# Designing a minibinder for an MmcB family protein

A phenylalanine on a helix, with a methionine one turn away and basic residues alongside, marks this site on an MmcB family DNA repair protein from Bacteroidota.

Target sequence: MFETELDMSLKFEQYLKANFGSTFIKECQGLFGVPDFLFYVKQKKETSVIAFELKLKNWQRAAKQAFRYKMFSNTSYVVLPEATVGNALANIELFQKYNIGLAKFDMNGSFAILFKPKPTLPYSEELNKKVLSSVDFSRKRTRNAGVFFD

Starting 65-residue minibinder: MSEERREEVEAFIKEFLKQNKGRPFGDSKKPIKSMSDKELAEILALYTDEDEDEVLEILREVLRQ

A model of the two together, with the target as the first chain:
């Protein structure tokens, strides 16, 4: 059980680096909400954006925030600890209806996608351009990130 | 809702409709333009983190313009 959201965030950061790559920014300001992580995936000539919202318990707040991030992201995920994810699973229909991802992540570094959303165009072209222009990961690679889209 | 926030929400709704009217919502095949006012207000309230009834009022005002 994570003690704080910061503890969870630090572990999740290491997990992303170890398994997918370092093409992310934390707590990006100036957007429609403040996602815990924005992860960038280069697919041929395009870059896709994944937003992650981490919460210890409050899945409803996390889902609302993850939904708002779709203004600039192609996919958004709620990430909850194994110990607390059960309430979100009991309400999986909301995630399906709004096309929001659900994943679990625990202190052992165990990560699993429980519902995978279909990627969509961001609902704000202007905000998406801002997000894409705020970083330069053109010389960076990601690996295995297709798991978030297929 | 403050007057400043109301203006922000109104501007958001106008821009959202302009950019997305013909697009499907989420994994749905239903385009945004075919949604009822109440359905659309529910979605817009989620995006703005505001009260659904207040957003519905603003949405209906925007649609009258």
């Amino acid at each position: 059980m994570f003690e704080t959201e910061l503890d969870m965030s630090l572990k999740f950061e290491q997990y992303l680096k170890a398994n997918f790559g370092s093409t992310f920014i934390k707590e990006c300001q100036g957007l429609f909400g403040v996602p815990d992580f924005l992860f960038y995936v280069k697919q041929k000539k395009e870059t896709s954006v994944i937003a992650f919202e981490l919460k210890l318990k409050n899945w409803q707040r996390a889902a609302k925030q993850a939904f708002r991030y779709k203004m600039f992201s192609n996919t958004s995920y709620v990430v909850l600890p194994e110990a607390t994810v059960g309430n979100a699973l009991a309400n999986i229909e909301l995630f399906q209806k709004y096309n929001i991802g659900l994943a679990k992540f625990d202190m052992n570094g165990s990560f699993a996608i429980l519902f995978k959303p279909k990627p969509t165009l961001p609902y704000s072209e202007e905000l998406n351009k801002k997000v894409l222009s705020s970083v330069d990961f053109s010389r960076k690679r990601t690996r295995n990130a297709g798991v978030f889209f297929d | 809702m403050s007057e400043e926030r109301r203006e922000e929400v109104e501007a958001f709704i106008k821009e959202f409709l302009k950019q997305n009217k013909g697009r499907p919502f989420g994994d749905s095949k239903k385009p945004i333009k075919s949604m009822s006012d109440k359905e659309l207000a529910e979605i817009l309230a989620l995006y703005t983190d505001e009260d659904e009834d207040e957003v519905l009022e603003i949405l209906r005002e925007v649609l009258r313009q």

All structures and binding outcomes here were computed, not measured. Each variant was built on the best design so far, called the parent. Mutated residues belong to the binder, and their contact partners to the target.

## The two helices and the connecting loop

The first variant made E42I and I43F in helix 2 of the starting design, which had no reliable placement on the target. The modeled complex suggested essentially unchanged binding. The added hydrophobic surface did not settle the binder, and the parent stayed.

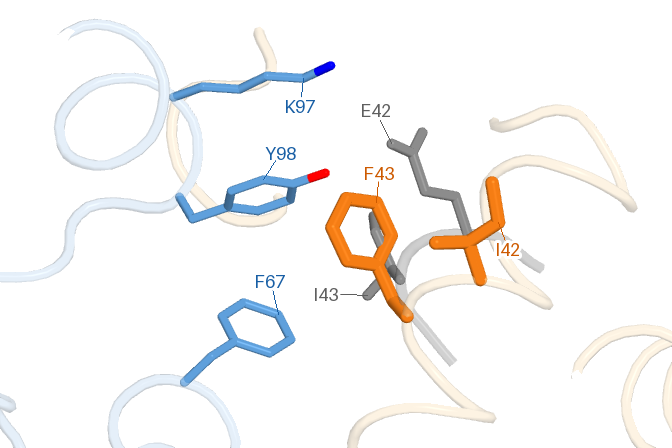
Binder mutations E42I and I43F near target F67, K97 and Y98, with old side chains gray, new ones orange and target residues blue. Each close-up shows one of several predicted models, with close polar atoms joined by dashes; the discussion ignores those that don't recur across predictions.

Next came Q19R in helix 1 and D27S in the connecting loop, neither with established contacts. Predicted affinity was on a par with the parent's. Shifting the charge toward positive left the placement uncertain, and neither mutation was kept.

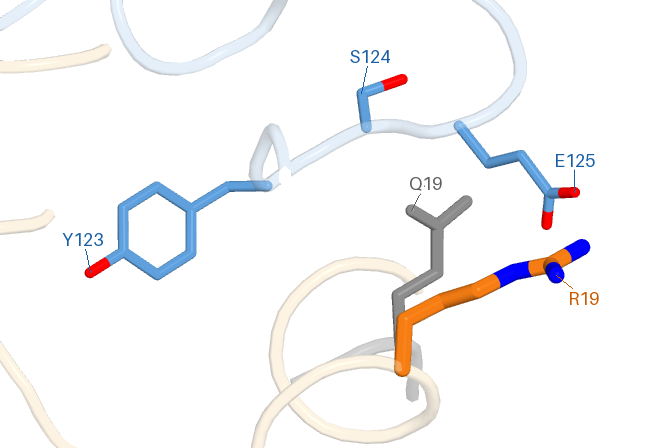
Q19R beside target Y123, S124 and E125.

K21L in the loop and Y47L in helix 2 also replaced residues with no known partners. The change greatly helped predicted binding, and this variant became the parent. The binder now docked, with L47 against F67 and M71, while L21 found no lasting contact. Leucine may have fitted this greasy patch better than the larger, hydroxyl-bearing tyrosine, although neither mutation was tested alone.

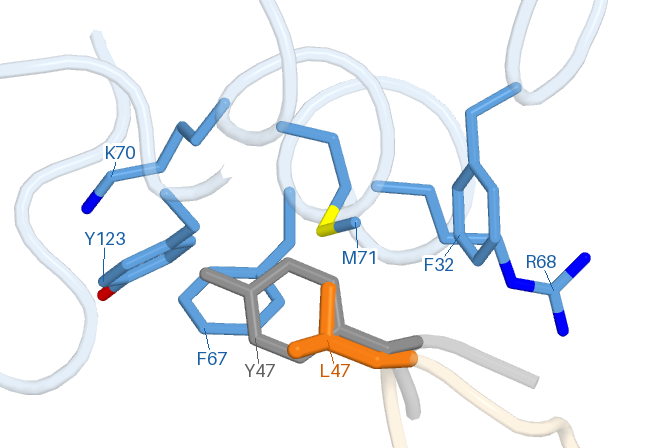
Y47L among target F32, F67, R68, M71 and Y123.

## Helix 1, the loop and the end of helix 2

Q19Y replaced a glutamine that grazed Y123, S124 and E125, and D49W removed a salt bridge to K64 just past helix 2. Adding them was predicted to weaken binding. W49 lay on Q65 and R68, and Y19 only brushed E125. The binder shifted, gaining contacts with L121 and Y123 but losing F12's packing on F32 and E42's salt bridge to K97. The lost charge pairs probably outweighed the gains.

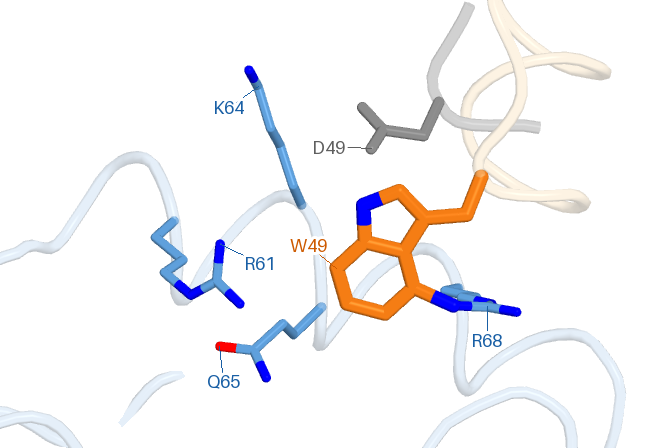
D49W near target R61, K64, Q65 and R68.

Q19F changed the same lightly engaged glutamine, alongside G26V at a loop glycine that skimmed T120. This variant was a far worse predicted binder than the parent. It docked differently, with F19 against A63, K64, F67, L94 and Y98, and V26 without a steady partner. The phenylalanine may have favored a competing orientation, or valine may have restricted the loop.

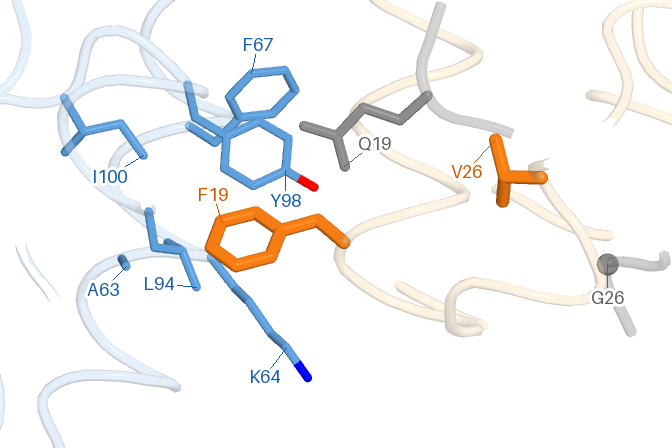
Q19F and G26V, with the old binder overlaid on the new pose, near target F67, L94 and Y98.

L47M altered the leucine on F67 and M71, while D49S removed the carboxylate paired with K64. The modeled complex suggested looser binding, and the parent stood. M47 kept both partners and reached Y123, and S49 hydrogen-bonded to R68. A neutral hydroxyl was probably a poor substitute for an acid here, though methionine's flexibility could also have cost something.

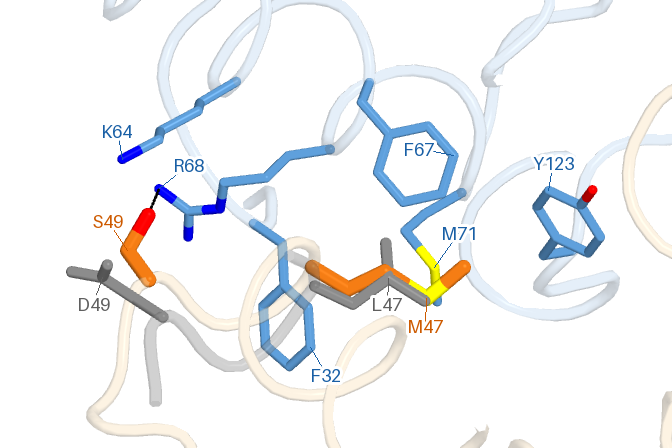
L47M and D49S with target K64, F67, R68, M71 and Y123.

F25Q and S28G changed two loop residues that had no consistent target contact. The model showed a gain in affinity, and both were carried forward. Q25 rested on T120, and the G28 backbone hydrogen-bonded to K118. Glutamine plausibly suited this partly polar stretch, and glycine may have let the backbone turn toward it.

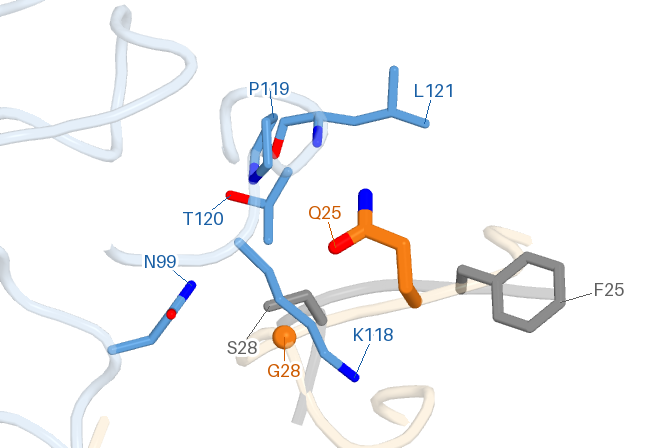
F25Q and S28G near target K118, P119, T120 and L121.

In the loop, R23W replaced an arginine that packed on L121 and hydrogen-bonded to the P122 backbone, and Q25V replaced the glutamine on T120. The change hurt predicted binding and was dropped. Neither new residue held on to the target, suggesting that this stretch preferred long, flexible polar side chains.

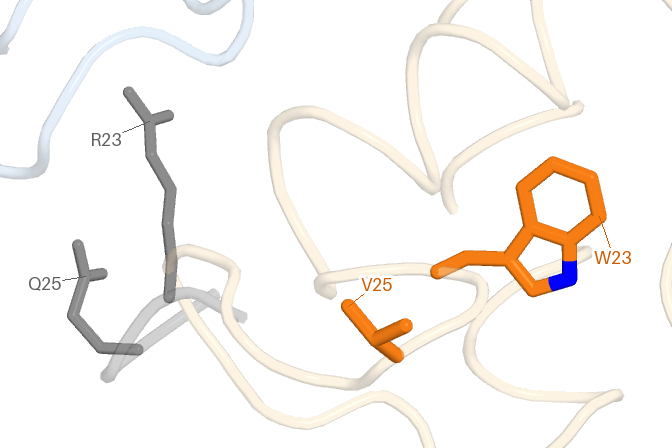
R23W and Q25V, with the old binder overlaid on the new pose and no target residue close enough to draw.

## Contacts around target F32, F67 and Y123

N20M replaced a helix 1 asparagine that lay on Y123 and hydrogen-bonded to its backbone. L47V shortened the leucine then touching F67, M71 and Y123. Together they were expected to make binding much weaker, and the parent remained. No dependable placement survived. Methionine could not supply asparagine's hydrogen bond, and valine probably fell short of the hydrophobic patch.

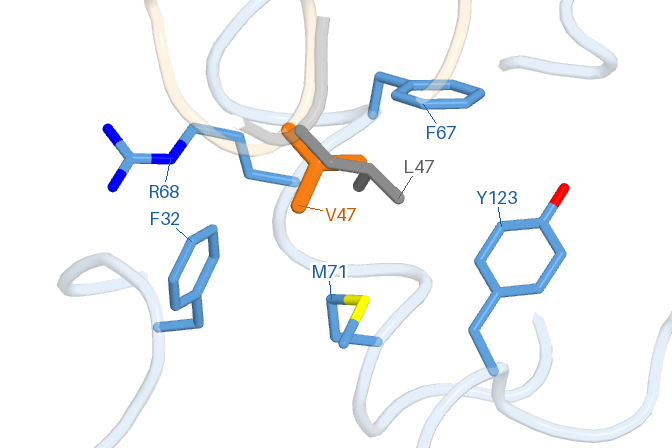
L47V facing target F32, F67, R68, M71 and Y123.

F12I changed the helix 1 ring packed on F32 and M71, and D27L changed an aspartate that grazed K70, N99, T120 and Y123. The variant was a worse predicted binder and was set aside. L27 gained packing on F67 and Y123, but I12 reached only F32. Losing M71 may have cost more than the leucine added.

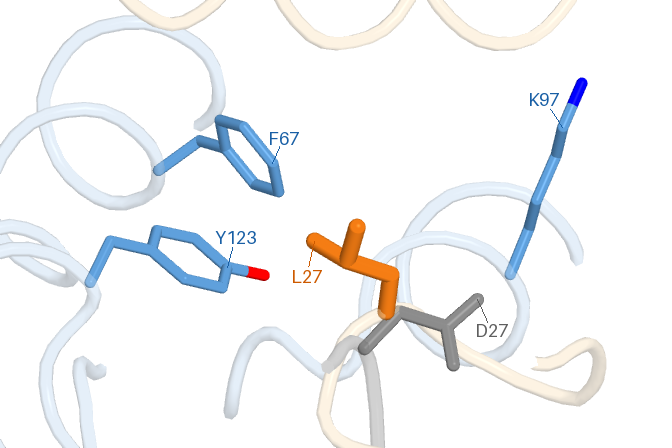
D27L near target F67, K97 and Y123.

In this parent, Q19 hydrogen-bonded to the E125 backbone and G28 to K118, and the next variant made Q19M and G28A. The modeled complex suggested far looser binding, so neither was kept. The binder docked another way, with M19 against A63, F67, Y98 and I100 and its backbone bonded to Y98, while A28 had no stable contact. As with Q19F, a hydrophobic residue here may have competed for the F67 surface.

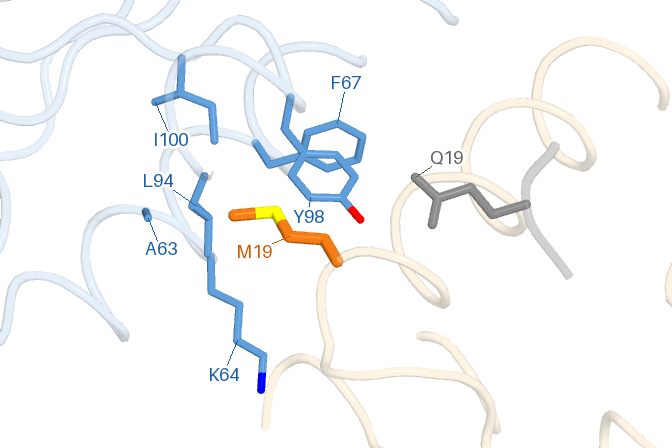
Q19M, with the old binder overlaid on the new pose, near target A63, F67, Y98 and I100.

I43F and L46A altered two helix 2 residues on F67. L46 also packed on Y98 and made a backbone hydrogen bond to R68. The model showed a large loss in affinity relative to the parent. F43 touched F67 and Y123, but A46 retained only F67. Alanine likely left a gap beside Y98 that the new ring did not fill.

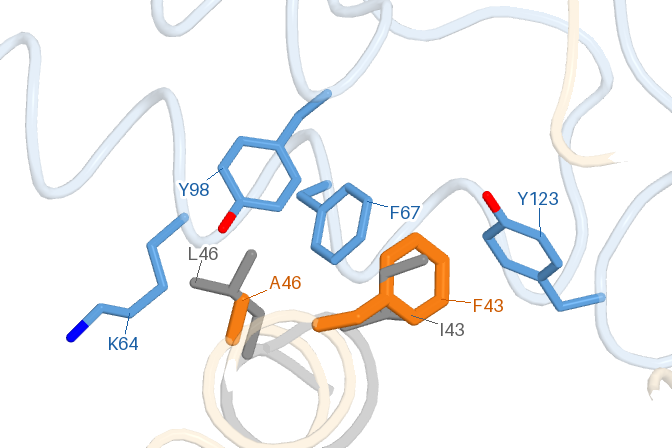
I43F and L46A with target K64, F67, Y98 and Y123.

F12M replaced the ring on F32 and M71, and R23M the arginine held against L121 and P122. The change badly hurt predicted binding and was discarded. The binder no longer had a credible placement, perhaps because it gave up rigid aromatic packing and a hydrogen bond donor at once.

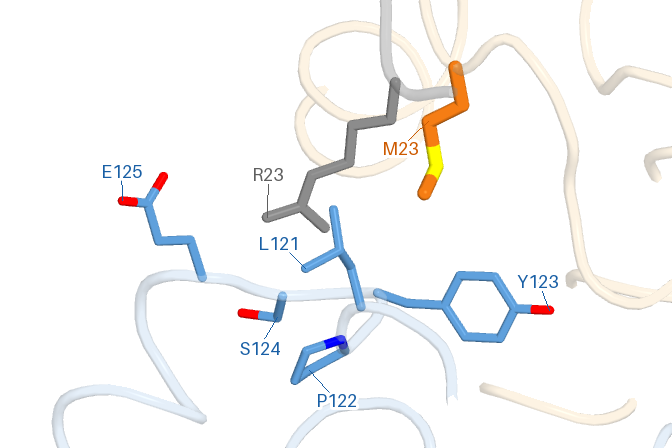
R23M beside the target loop from L121 to E125.

## Helix 2 along target K97 and Y98

E42I removed a salt bridge to K97, and L46Y enlarged the leucine on F67 and Y98. Adding them was predicted to weaken binding, leaving the parent in place. I42 packed on Y98, while Y46 kept the leucine's contacts and added K64. The extra packing apparently did not repay the lost charge pair, though tyrosine may also have fitted less well.

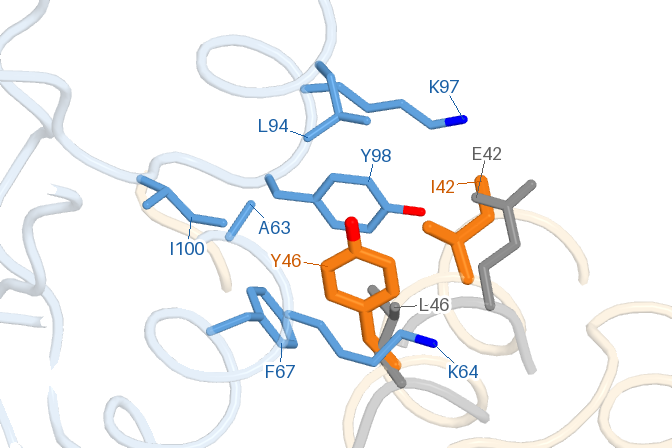
E42I and L46Y near target K64, F67, K97 and Y98.

I43R and L46D put charges in place of the isoleucine on F67 and the leucine on F67 and Y98. This was a far worse predicted binder than the parent, with no trustworthy placement. Burying charges against those rings would mean stripping away their water, a likely reason for the loss.

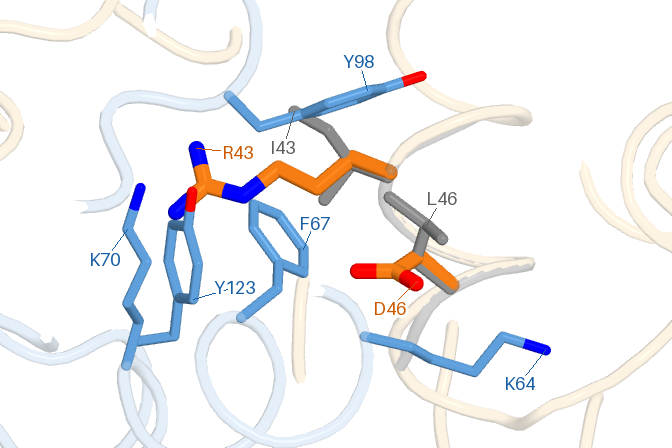
I43R and L46D, with the variant overlaid on the earlier pose, near target F67, Y98 and Y123.

## The polar rim of the site

N20I replaced the asparagine bonded to the Y123 backbone, and Q25M the glutamine on T120. The modeled complex suggested much looser binding, and the pair was dropped. Both new side chains packed on Y123, and G26 gained a backbone hydrogen bond to K70. The asparagine's bond and the T120 contact were gone, however, and nonpolar packing seemed unable to replace them.

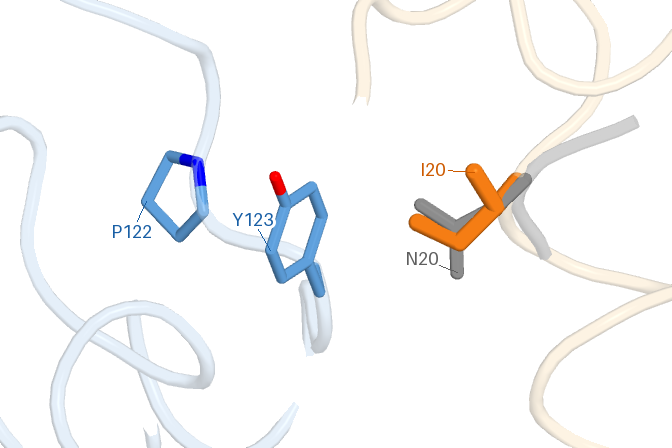
N20I beside target P122 and Y123.

F12Y added a hydroxyl to the ring on F32 and M71, while Q19G removed the side chain bonded to the E125 backbone. Predicted affinity fell far below the parent's. Y12 kept only F32 and G19 lost steady contact, although D27 gained a salt bridge to K70 and packing on T120. The hydroxyl may have suited the nonpolar patch poorly, and glycine may also have destabilized helix 1.

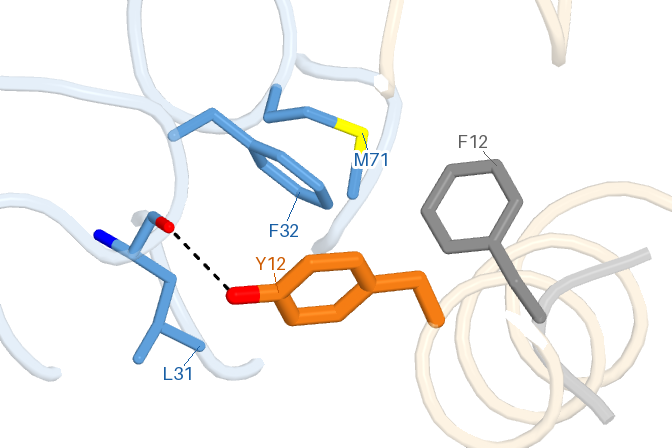
F12Y with target L31, F32 and M71.

D27V replaced the aspartate that only skirted K70, N99, T120 and Y123. D49E lengthened the acid then salt-bridged to K64 and R68. The change helped predicted binding, and this variant became the parent. V27 packed on F67 and Y98, while E49 lay along R68, kept that salt bridge and hydrogen-bonded to Q65. Q25 also gained packing and a hydrogen bond with L121, and I43 reached Y98. The benefit plausibly came from covering more aromatic surface while preserving the negative charge.

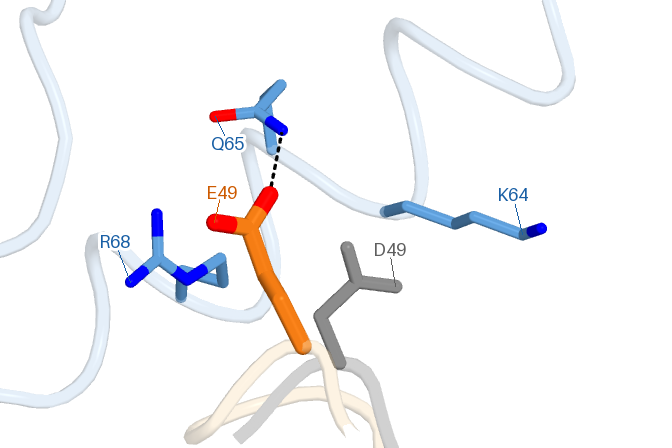
D49E with target K64, Q65 and R68.

Q19Y replaced the glutamine bonded to the E125 backbone, and Q25N shortened the one engaging T120 and L121. Adding them was expected to make binding much weaker, and neither was kept. Y19 merely brushed E125, and N25 barely reached Y123. The binder shifted, breaking the hydrogen bonds from R23 to P122 and G26 to Y123, along with V27's packing on F67. Glutamine's reach and amide together had probably helped hold this edge in register.

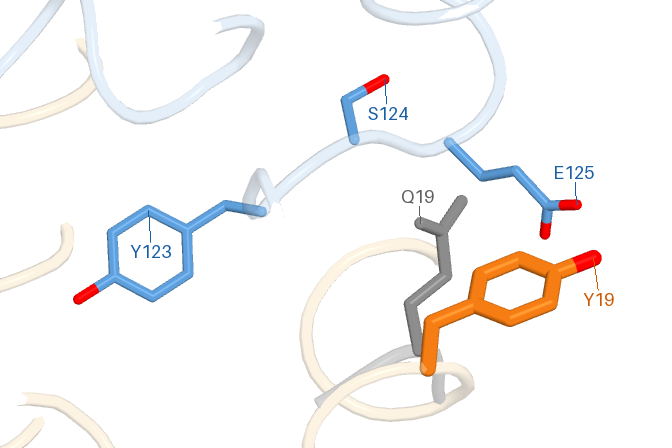
Q19Y near target Y123, S124 and E125.

## What the target wants from a binder

The best design carried K21L, F25Q, D27V, S28G, Y47L and D49E. It had a confidently modeled interface and was predicted to bind far better than the start.

Final sequence: MSEERREEVEAFIKEFLKQNLGRPQGVGKKPIKSMSDKELAEILALLTEEDEDEVLEILREVLRQ

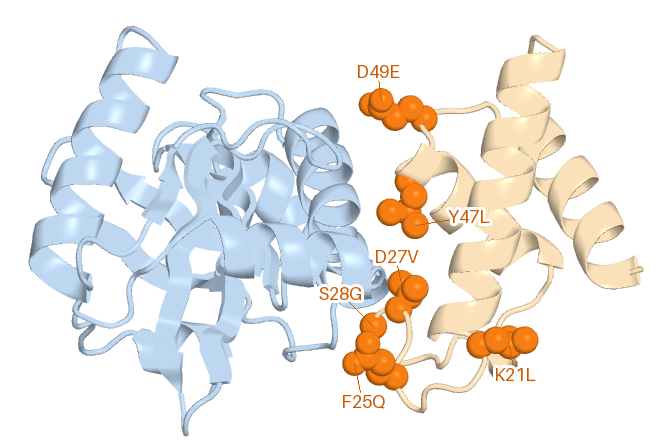
The final complex, with the target pale blue, the binder pale orange and side chains that differ from the start as orange spheres.

Every variant paired two mutations, so preferences at single positions remained inferences. The predictions favored a hydrophobic center of medium-sized aliphatic side chains, with binder V27, I43 and L46 on target F67 and Y98, and L47 on F67 and M71. Beside them, binder F12 spanned F32 and M71, which no replacement was seen to do, and F16 packed on Y123.

Along the target's T120 to E125 stretch, the models favored polar side chains able to hydrogen-bond to its backbone: binder Q19, N20, R23 and Q25. They also favored glycine at loop positions 26 and 28. At the charged edges, they preferred binder acids, with E42 facing K97 and E49 facing Q65 and R68.

The predictions argued against shrinking the central leucines, placing charges against F67, removing those acids, or trading backbone-binding polar residues for hydrophobic ones. Extra packing did not rescue variants that gave up these features.